The target is a SHOCT domain-containing protein from the Terrabacteria group, possibly one domain of it: MKISGPQDREPTAQELQELEKLKAIIERTIADGKLTKAEFTRIKNVIRADNKVTFEEMRLVTTLIYEKIEIGELVWVWD

The starting binder is a nanobody, numbered sequentially rather than by an antibody scheme: QVQLQESGGGLVQPGGSLRLSCAASGTIGRNSALGWYRQAPGKERELVASIFREHLIFYAESVEGRFTISRDNVKNTLYLQMNSLKPEDTAMYYCRDQRKDSWGQGTQVTVSS

Here is the predicted structure of the unmutated complex.
Amino acid sequence: MKISGPQDREPTAQELQELEKLKAIIERTIADGKLTKAEFTRIKNVIRADNKVTFEEMRLVTTLIYEKIEIGELVWVWD
Amino acid sequence: QVQLQESGGGLVQPGGSLRLSCAASGTIGRNSALGWYRQAPGKERELVASIFREHLIFYAESVEGRFTISRDNVKNTLYLQMNSLKPEDTAMYYCRDQRKDSWGQGTQVTVSS
Repeated sequence: MKISGPQDREPTAQELQELEKLKAIIERTIADGKLTKAEFTRIKNVIRADNKVTFEEMRLVTTLIYEKIEIGELVWVWD
Repeated sequence: QVQLQESGGGLVQPGGSLRLSCAASGTIGRNSALGWYRQAPGKERELVASIFREHLIFYAESVEGRFTISRDNVKNTLYLQMNSLKPEDTAMYYCRDQRKDSWGQGTQVTVSS
């Protein structure tokens, strides 16, 4: 049984293109296994420029950043 | 059985404040990716704020500086402090555990004179 909540709309072609750009930016940023506050801020600014695909963008952040921090593959660096 | 329950919405004048709460039925561990989303009538849902491990915090540009997300892991509760409210903040507000793909039922916030 589904509860009231998210909208299951398919992304447009433009939205998919923007998601691939975000993914590439995140992957390049975390390639050395480290994430600084400045780097996270840049990622946040990219996401804020693309306000239309909030679920898919947060899914990328969750899988590429948060889950990797949880398992130790990505380390948050204070600077 | 509801896993997430929002509360604290209501009617408020422009410039006013509200504090939303989201109670979780289970433990929200340090690795929970929690967030607030909102949806105005006729519009798509949008992220308002998210928090991971208390320090990886993200705000939508439209609310940064006015809203504060926080969590209390002892109470298993996510909060959203909303200050300097504007009519454009009027929406149904939902809390979400992004890793478990679970949502609350929503709480209505209406900013009107």

The site is largely helical. CDR2 lies against target Phe40, Tyr66, Ile69, Trp76 and Trp78, CDR1 and CDR3 reach the target's acidic Glu67/Glu70 edge, and the framework covers target Phe55. All structures and outcomes here come from computed models, and none is measured.

The first candidate changes Tyr59 to Arg and Arg99 to Tyr, and its predicted association is disfavored relative to the running best, the starting design. Arg59 gains a backbone hydrogen bond to target Arg48. Tyr99 hydrogen-bonds to the target backbone but forfeits the salt bridges to target Glu67 and Glu70, which probably matter more.

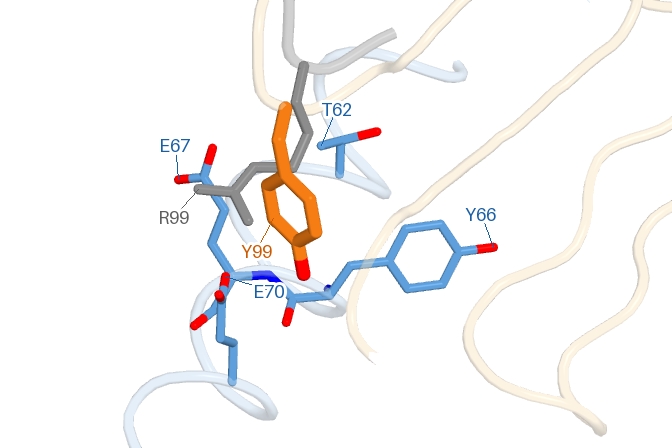
Arg99 to Tyr, with the old side chain gray, the new one orange, and target Thr62, Tyr66, Glu67 and Glu70 blue. The close-ups each come from a single predicted structure, whose polar contacts are dashed; the description keeps to bonds found in a majority of the models.

After Asn31 to His and Phe52 to Met, the binder is expected to lose affinity. His31 has no stable contact where Asn31 touched target Glu70. Met52 keeps target Tyr66 and Ile69 and adds Glu70, though a flexible chain may substitute poorly for a ring.

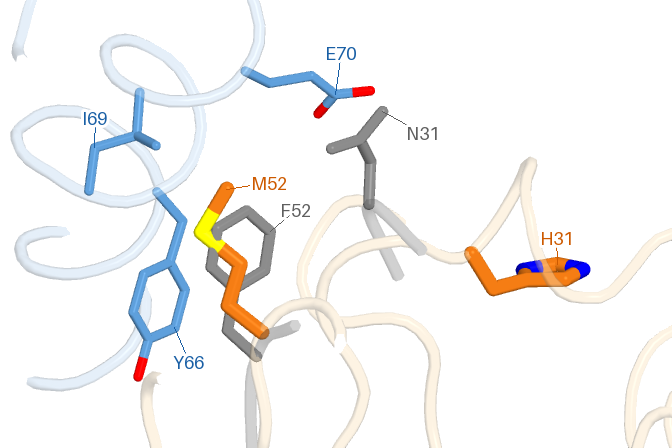
Phe52 to Met and Asn31 to His, beside target Tyr66, Ile69 and Glu70.

The predicted effect of Asn31 to Leu and Phe52 to Leu is a reduction in binding. Leu31 only grazes target Glu70, and Leu52 holds target Tyr66 without reaching Ile69. Binder Ile57 also loses its backbone hydrogen bond to target Lys44.

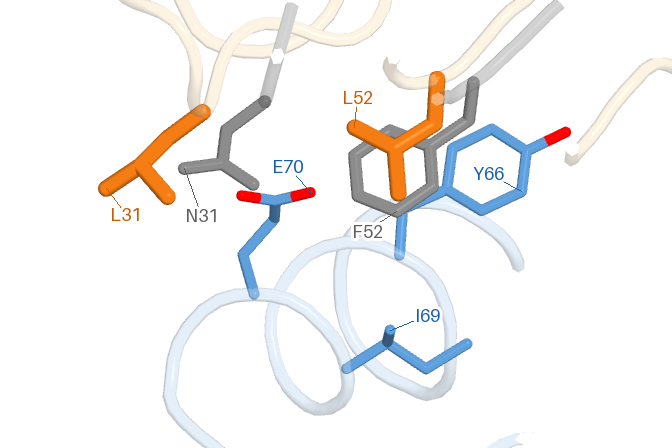
Phe52 to Leu and Asn31 to Leu, with target Tyr66, Ile69 and Glu70.

With Phe52 to Ile and Arg53 to Gln, the nanobody is predicted to bind far less strongly. Phe52 rests on target Tyr66 and Ile69, while Arg53 brushes Ile69 and Glu70. The variant cannot be placed reliably, so its contacts offer no explanation.

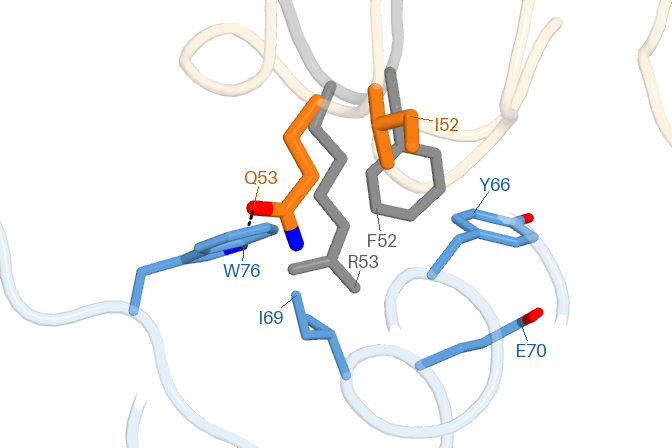
Phe52 to Ile and Arg53 to Gln, near target Tyr66, Ile69, Glu70 and Trp76.

For the candidate carrying Ala33 to Trp and Leu56 to Phe, modelled association is disfavored. Both larger residues touch more of the target, Trp33 adding Met58 and Thr62, and Phe56 adding Ile69. However, binder Phe52 loses target Ile69, and binder Arg99 loses target Thr62 and its Glu67 salt bridge, suggesting that the bulk displaces neighbors.

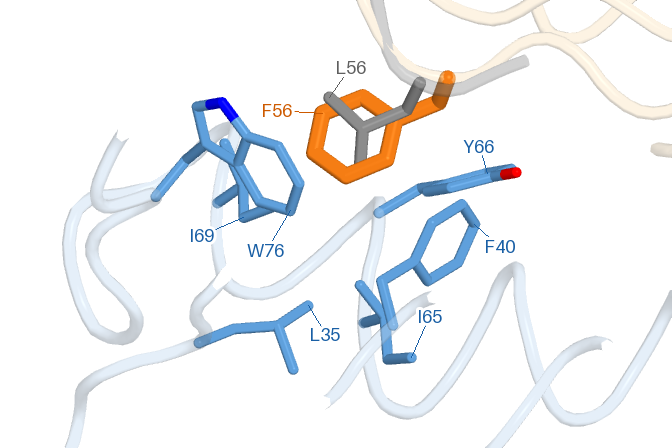
Leu56 to Phe, among target Phe40, Tyr66, Ile69 and Trp76.

After His55 to Ile and Tyr59 to Asp, the binder shows a large loss in computed affinity. His55 lies against target Trp76 and Trp78, whereas Tyr59 scarcely meets target Arg48. Removing a flat ring from the tryptophans could be costly, but there is no trustworthy pose to check this against.

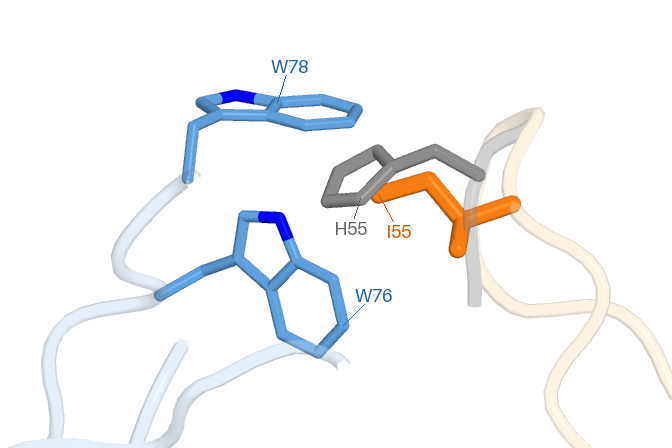
His55 to Ile, laid onto the earlier design's pose beside target Trp76 and Trp78.

The modelled effect of Phe52 to Leu and His55 to Leu is a large reduction in binding. No dependable complex emerges. Both rings that met the target's Tyr66, Ile69, Trp76 and Trp78 are gone, and hydrophobicity alone apparently does not replace them.

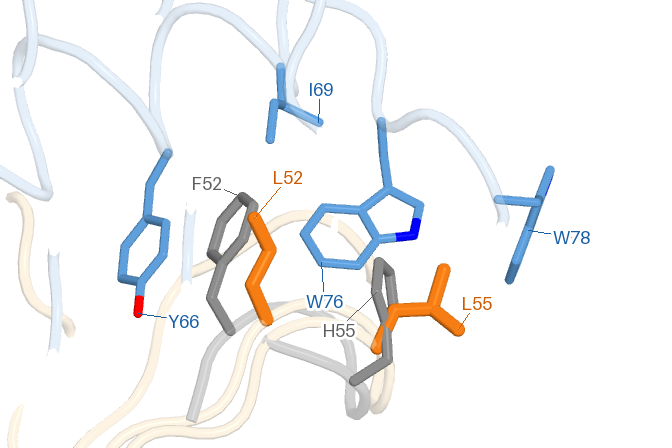
Phe52 to Leu and His55 to Leu, with target Tyr66, Ile69, Trp76 and Trp78.

Given Phe52 to Asn and Arg99 to Lys, the nanobody is expected to bind less strongly. Asn52 retains only target Tyr66, and Lys99 touches target Glu67 without either salt bridge. Binder His55 also leaves both target tryptophans, so the disturbance spreads beyond the mutated positions.

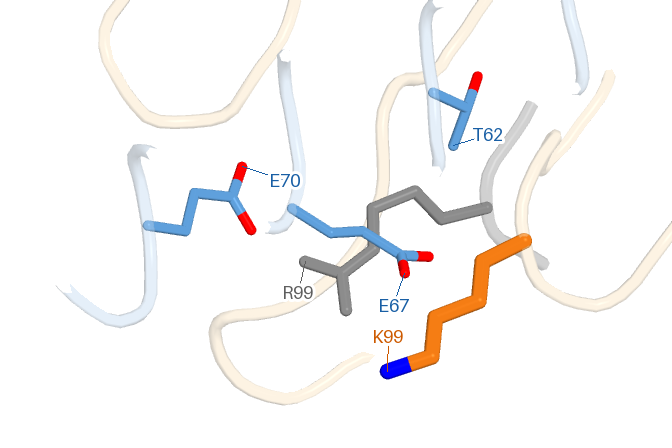
Arg99 to Lys, facing target Thr62, Glu67 and Glu70.

With Asn31 to Asp and Leu56 to Tyr, predicted association is disfavored relative to the running best. The binder docks differently: residue 31 moves from target Glu70 to Phe55, and Tyr56 merely skims target Tyr66, where leucine also engaged Phe40 and Trp76. Repulsion between Asp31 and target Glu70 could contribute, as could a poor fit for tyrosine.

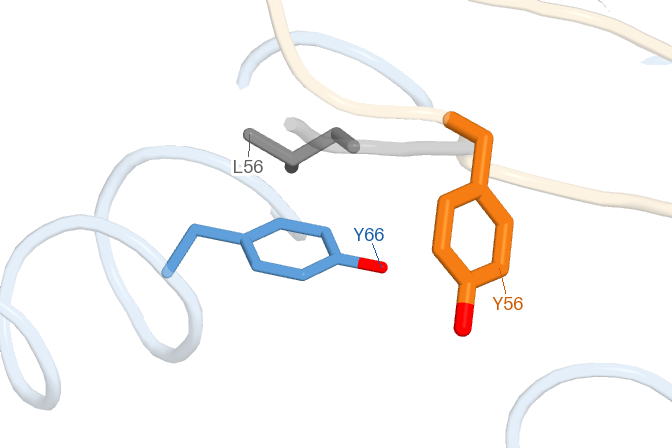
Leu56 to Tyr near target Tyr66, with the old binder laid onto the new pose.

After Phe58 to Ser and Arg99 to Glu, computed affinity drops steeply. The variant's placement is too uncertain to read contacts from. Serine is probably too small to cover target Lys44, Ile47 and Arg48 as the ring does, and Glu99 would face the two target glutamates that arginine pairs with.

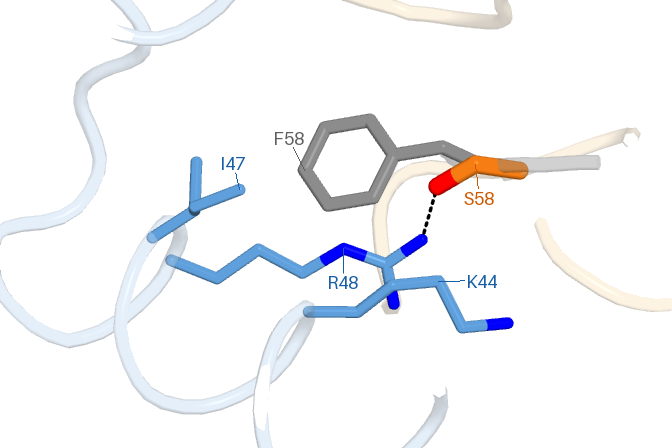
Phe58 to Ser, beside target Lys44, Ile47 and Arg48.

The predicted effect of Phe52 to Val and Tyr59 to Lys is weaker binding. Lys59 makes a backbone hydrogen bond to target Arg48, as Arg59 did. The short Val52 misses target Ile69, however, and binder Leu56 loses target Tyr66, consistent with looser hydrophobic packing.

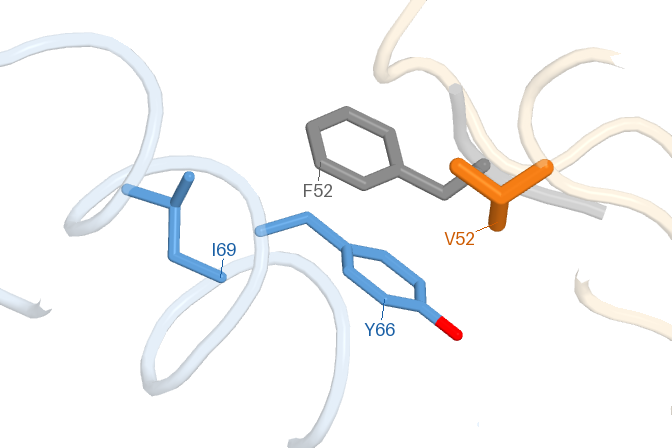
Phe52 to Val, with target Tyr66 and Ile69.

With Phe52 to Val and Arg53 to Leu, the nanobody is expected to bind far less strongly. No reliable structure shows what becomes of the contacts at target Tyr66, Ile69 and Glu70. Both candidates lacking Arg53 fare very poorly, hinting that its charge helps near Glu70, though both also lack Phe52.

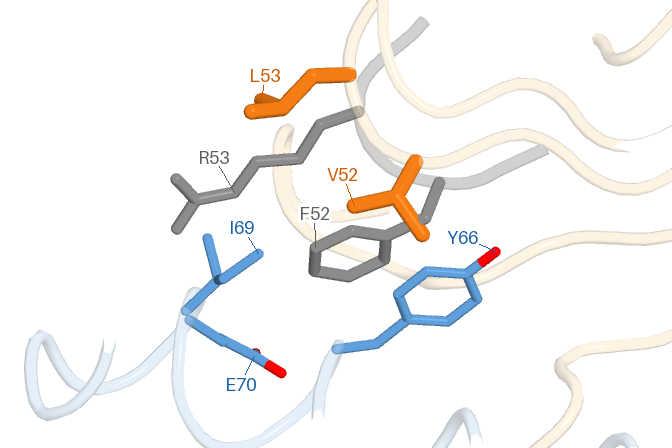
Phe52 to Val and Arg53 to Leu, near target Tyr66, Ile69 and Glu70.

For the binder carrying Leu56 to Met and Arg99 to Lys, modelled association is favored, and it becomes the running best. Met56 keeps target Phe40, Tyr66 and Trp76 and reaches Ile69, perhaps fitting more easily than a rigid ring. Lys99 retains the salt bridge to target Glu70 but not Glu67. Neither mutation can be credited alone.

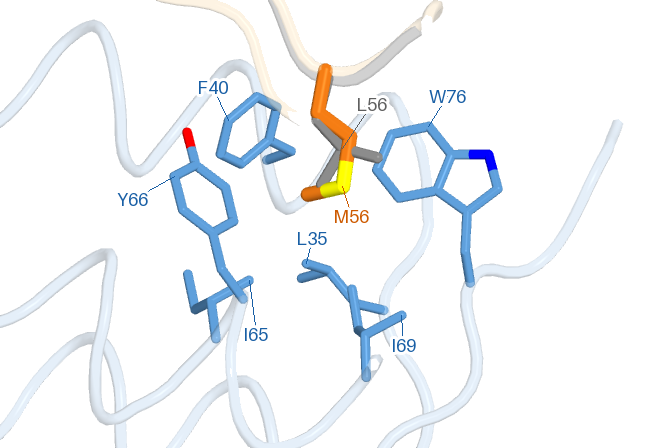
Leu56 to Met, among target Phe40, Tyr66, Ile69 and Trp76.

After Met56 to Val and Phe58 to Trp, predicted affinity falls relative to this new running best. Val56 gives up target Ile69, as does binder Phe52. Trp58 trades target Arg48 and Val53 for Phe40, Met58, Val61 and a hydrogen bond to Tyr66. Valine may be too short, or the indole too bulky.

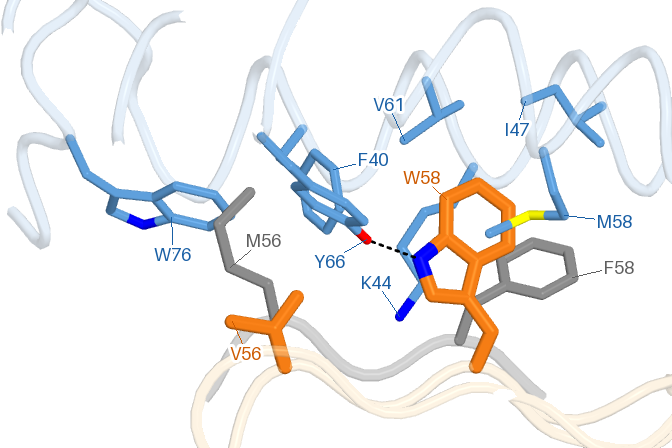
Phe58 to Trp and Met56 to Val, with target Phe40, Lys44, Met58, Tyr66 and Trp76.

The computed effect of Ala33 to Val and Arg96 to Asn on binding is an improvement, and both are carried forward. Val33 offers target Tyr66 a little more hydrophobic surface. Asn96 has less contact with target Phe55 but removes a positive charge beside target Arg59, plausibly relieving repulsion. Binder Asn31 also gains a hydrogen bond to target Glu70.

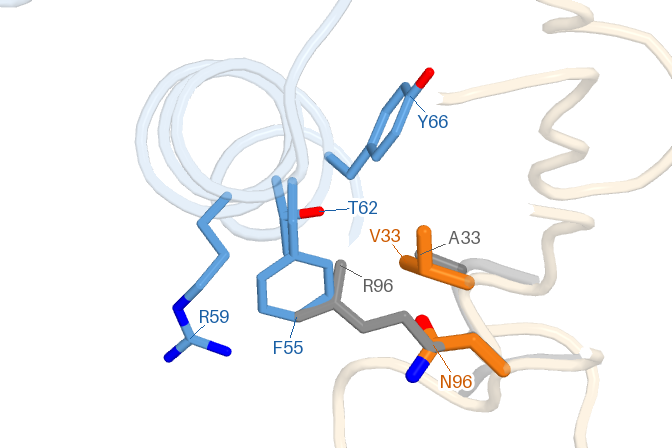
Ala33 to Val and Arg96 to Asn, near target Phe55, Arg59, Thr62 and Tyr66.

Given Met56 to Leu and Phe58 to Ile, the binder is predicted to bind more strongly, and becomes the running best. The restored Leu56 releases target Ile69, which binder Phe52 regains. Ile58 keeps target Lys44 and Met58 and exchanges Ile47, Arg48 and Val53 for Phe40. A compact fit there may matter more than broad coverage.

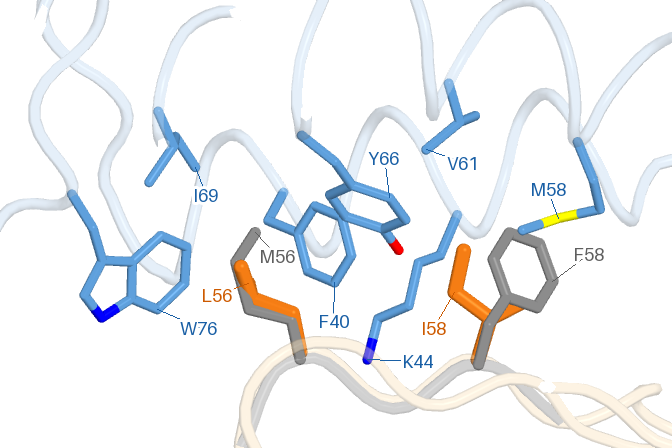
Phe58 to Ile and Met56 to Leu, among target Phe40, Lys44, Met58, Tyr66 and Ile69.

For the candidate with His55 to Tyr and Ile58 to Glu, modelled association is disfavored. Tyr55 keeps both target tryptophans. Glu58 touches target Lys44 without a salt bridge and loses Phe40, suggesting that a carboxylate suits this greasy patch poorly. Hydrogen bonds from binder Asn31 and Gln98 also disappear.

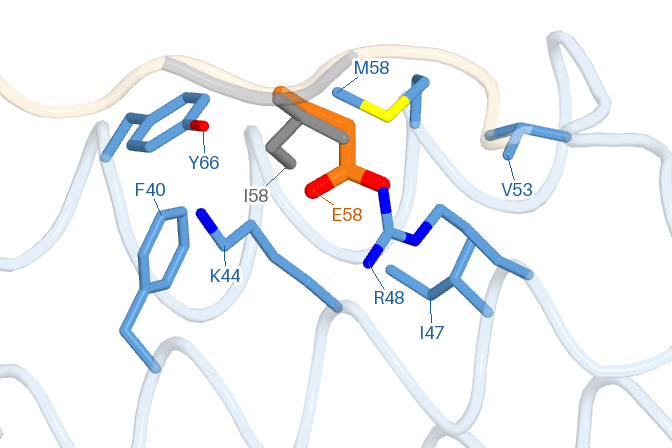
Ile58 to Glu, beside target Phe40, Lys44, Arg48 and Met58.

The best design overall carries Ala33 to Val, Phe58 to Ile, Arg96 to Asn and Arg99 to Lys, and is predicted to bind far better than the start, with a confidently modelled interface: QVQLQESGGGLVQPGGSLRLSCAASGTIGRNSVLGWYRQAPGKERELVASIFREHLIIYAESVEGRFTISRDNVKNTLYLQMNSLKPEDTAMYYCNDQKKDSWGQGTQVTVSS

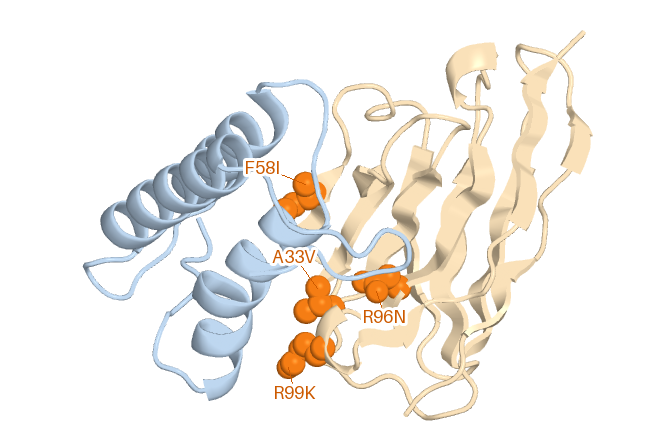
The final complex, with the target pale blue, the binder pale orange, and side chains that differ from the start as orange spheres.

The predictions favor a binder whose CDR2 carries the hydrophobic interface: Phe52 on target Tyr66 and Ile69, a ring such as His55 on the tryptophans, Leu or Met at 56, and a compact Ile58 against target Phe40. Around this they favor a small hydrophobe at 33, a neutral residue at 96 near target Arg59, and Asn31, Arg53 and a positive residue at 99 toward target Glu70. Framework Tyr37 and Trp103 cover target Phe55, though neither is varied. Since mutations always come in pairs, the cautions are inferences: avoid replacing Phe52, putting aliphatic residues at 55 or large aromatics at 33 and 56, and placing acids at 31, 58 or 99.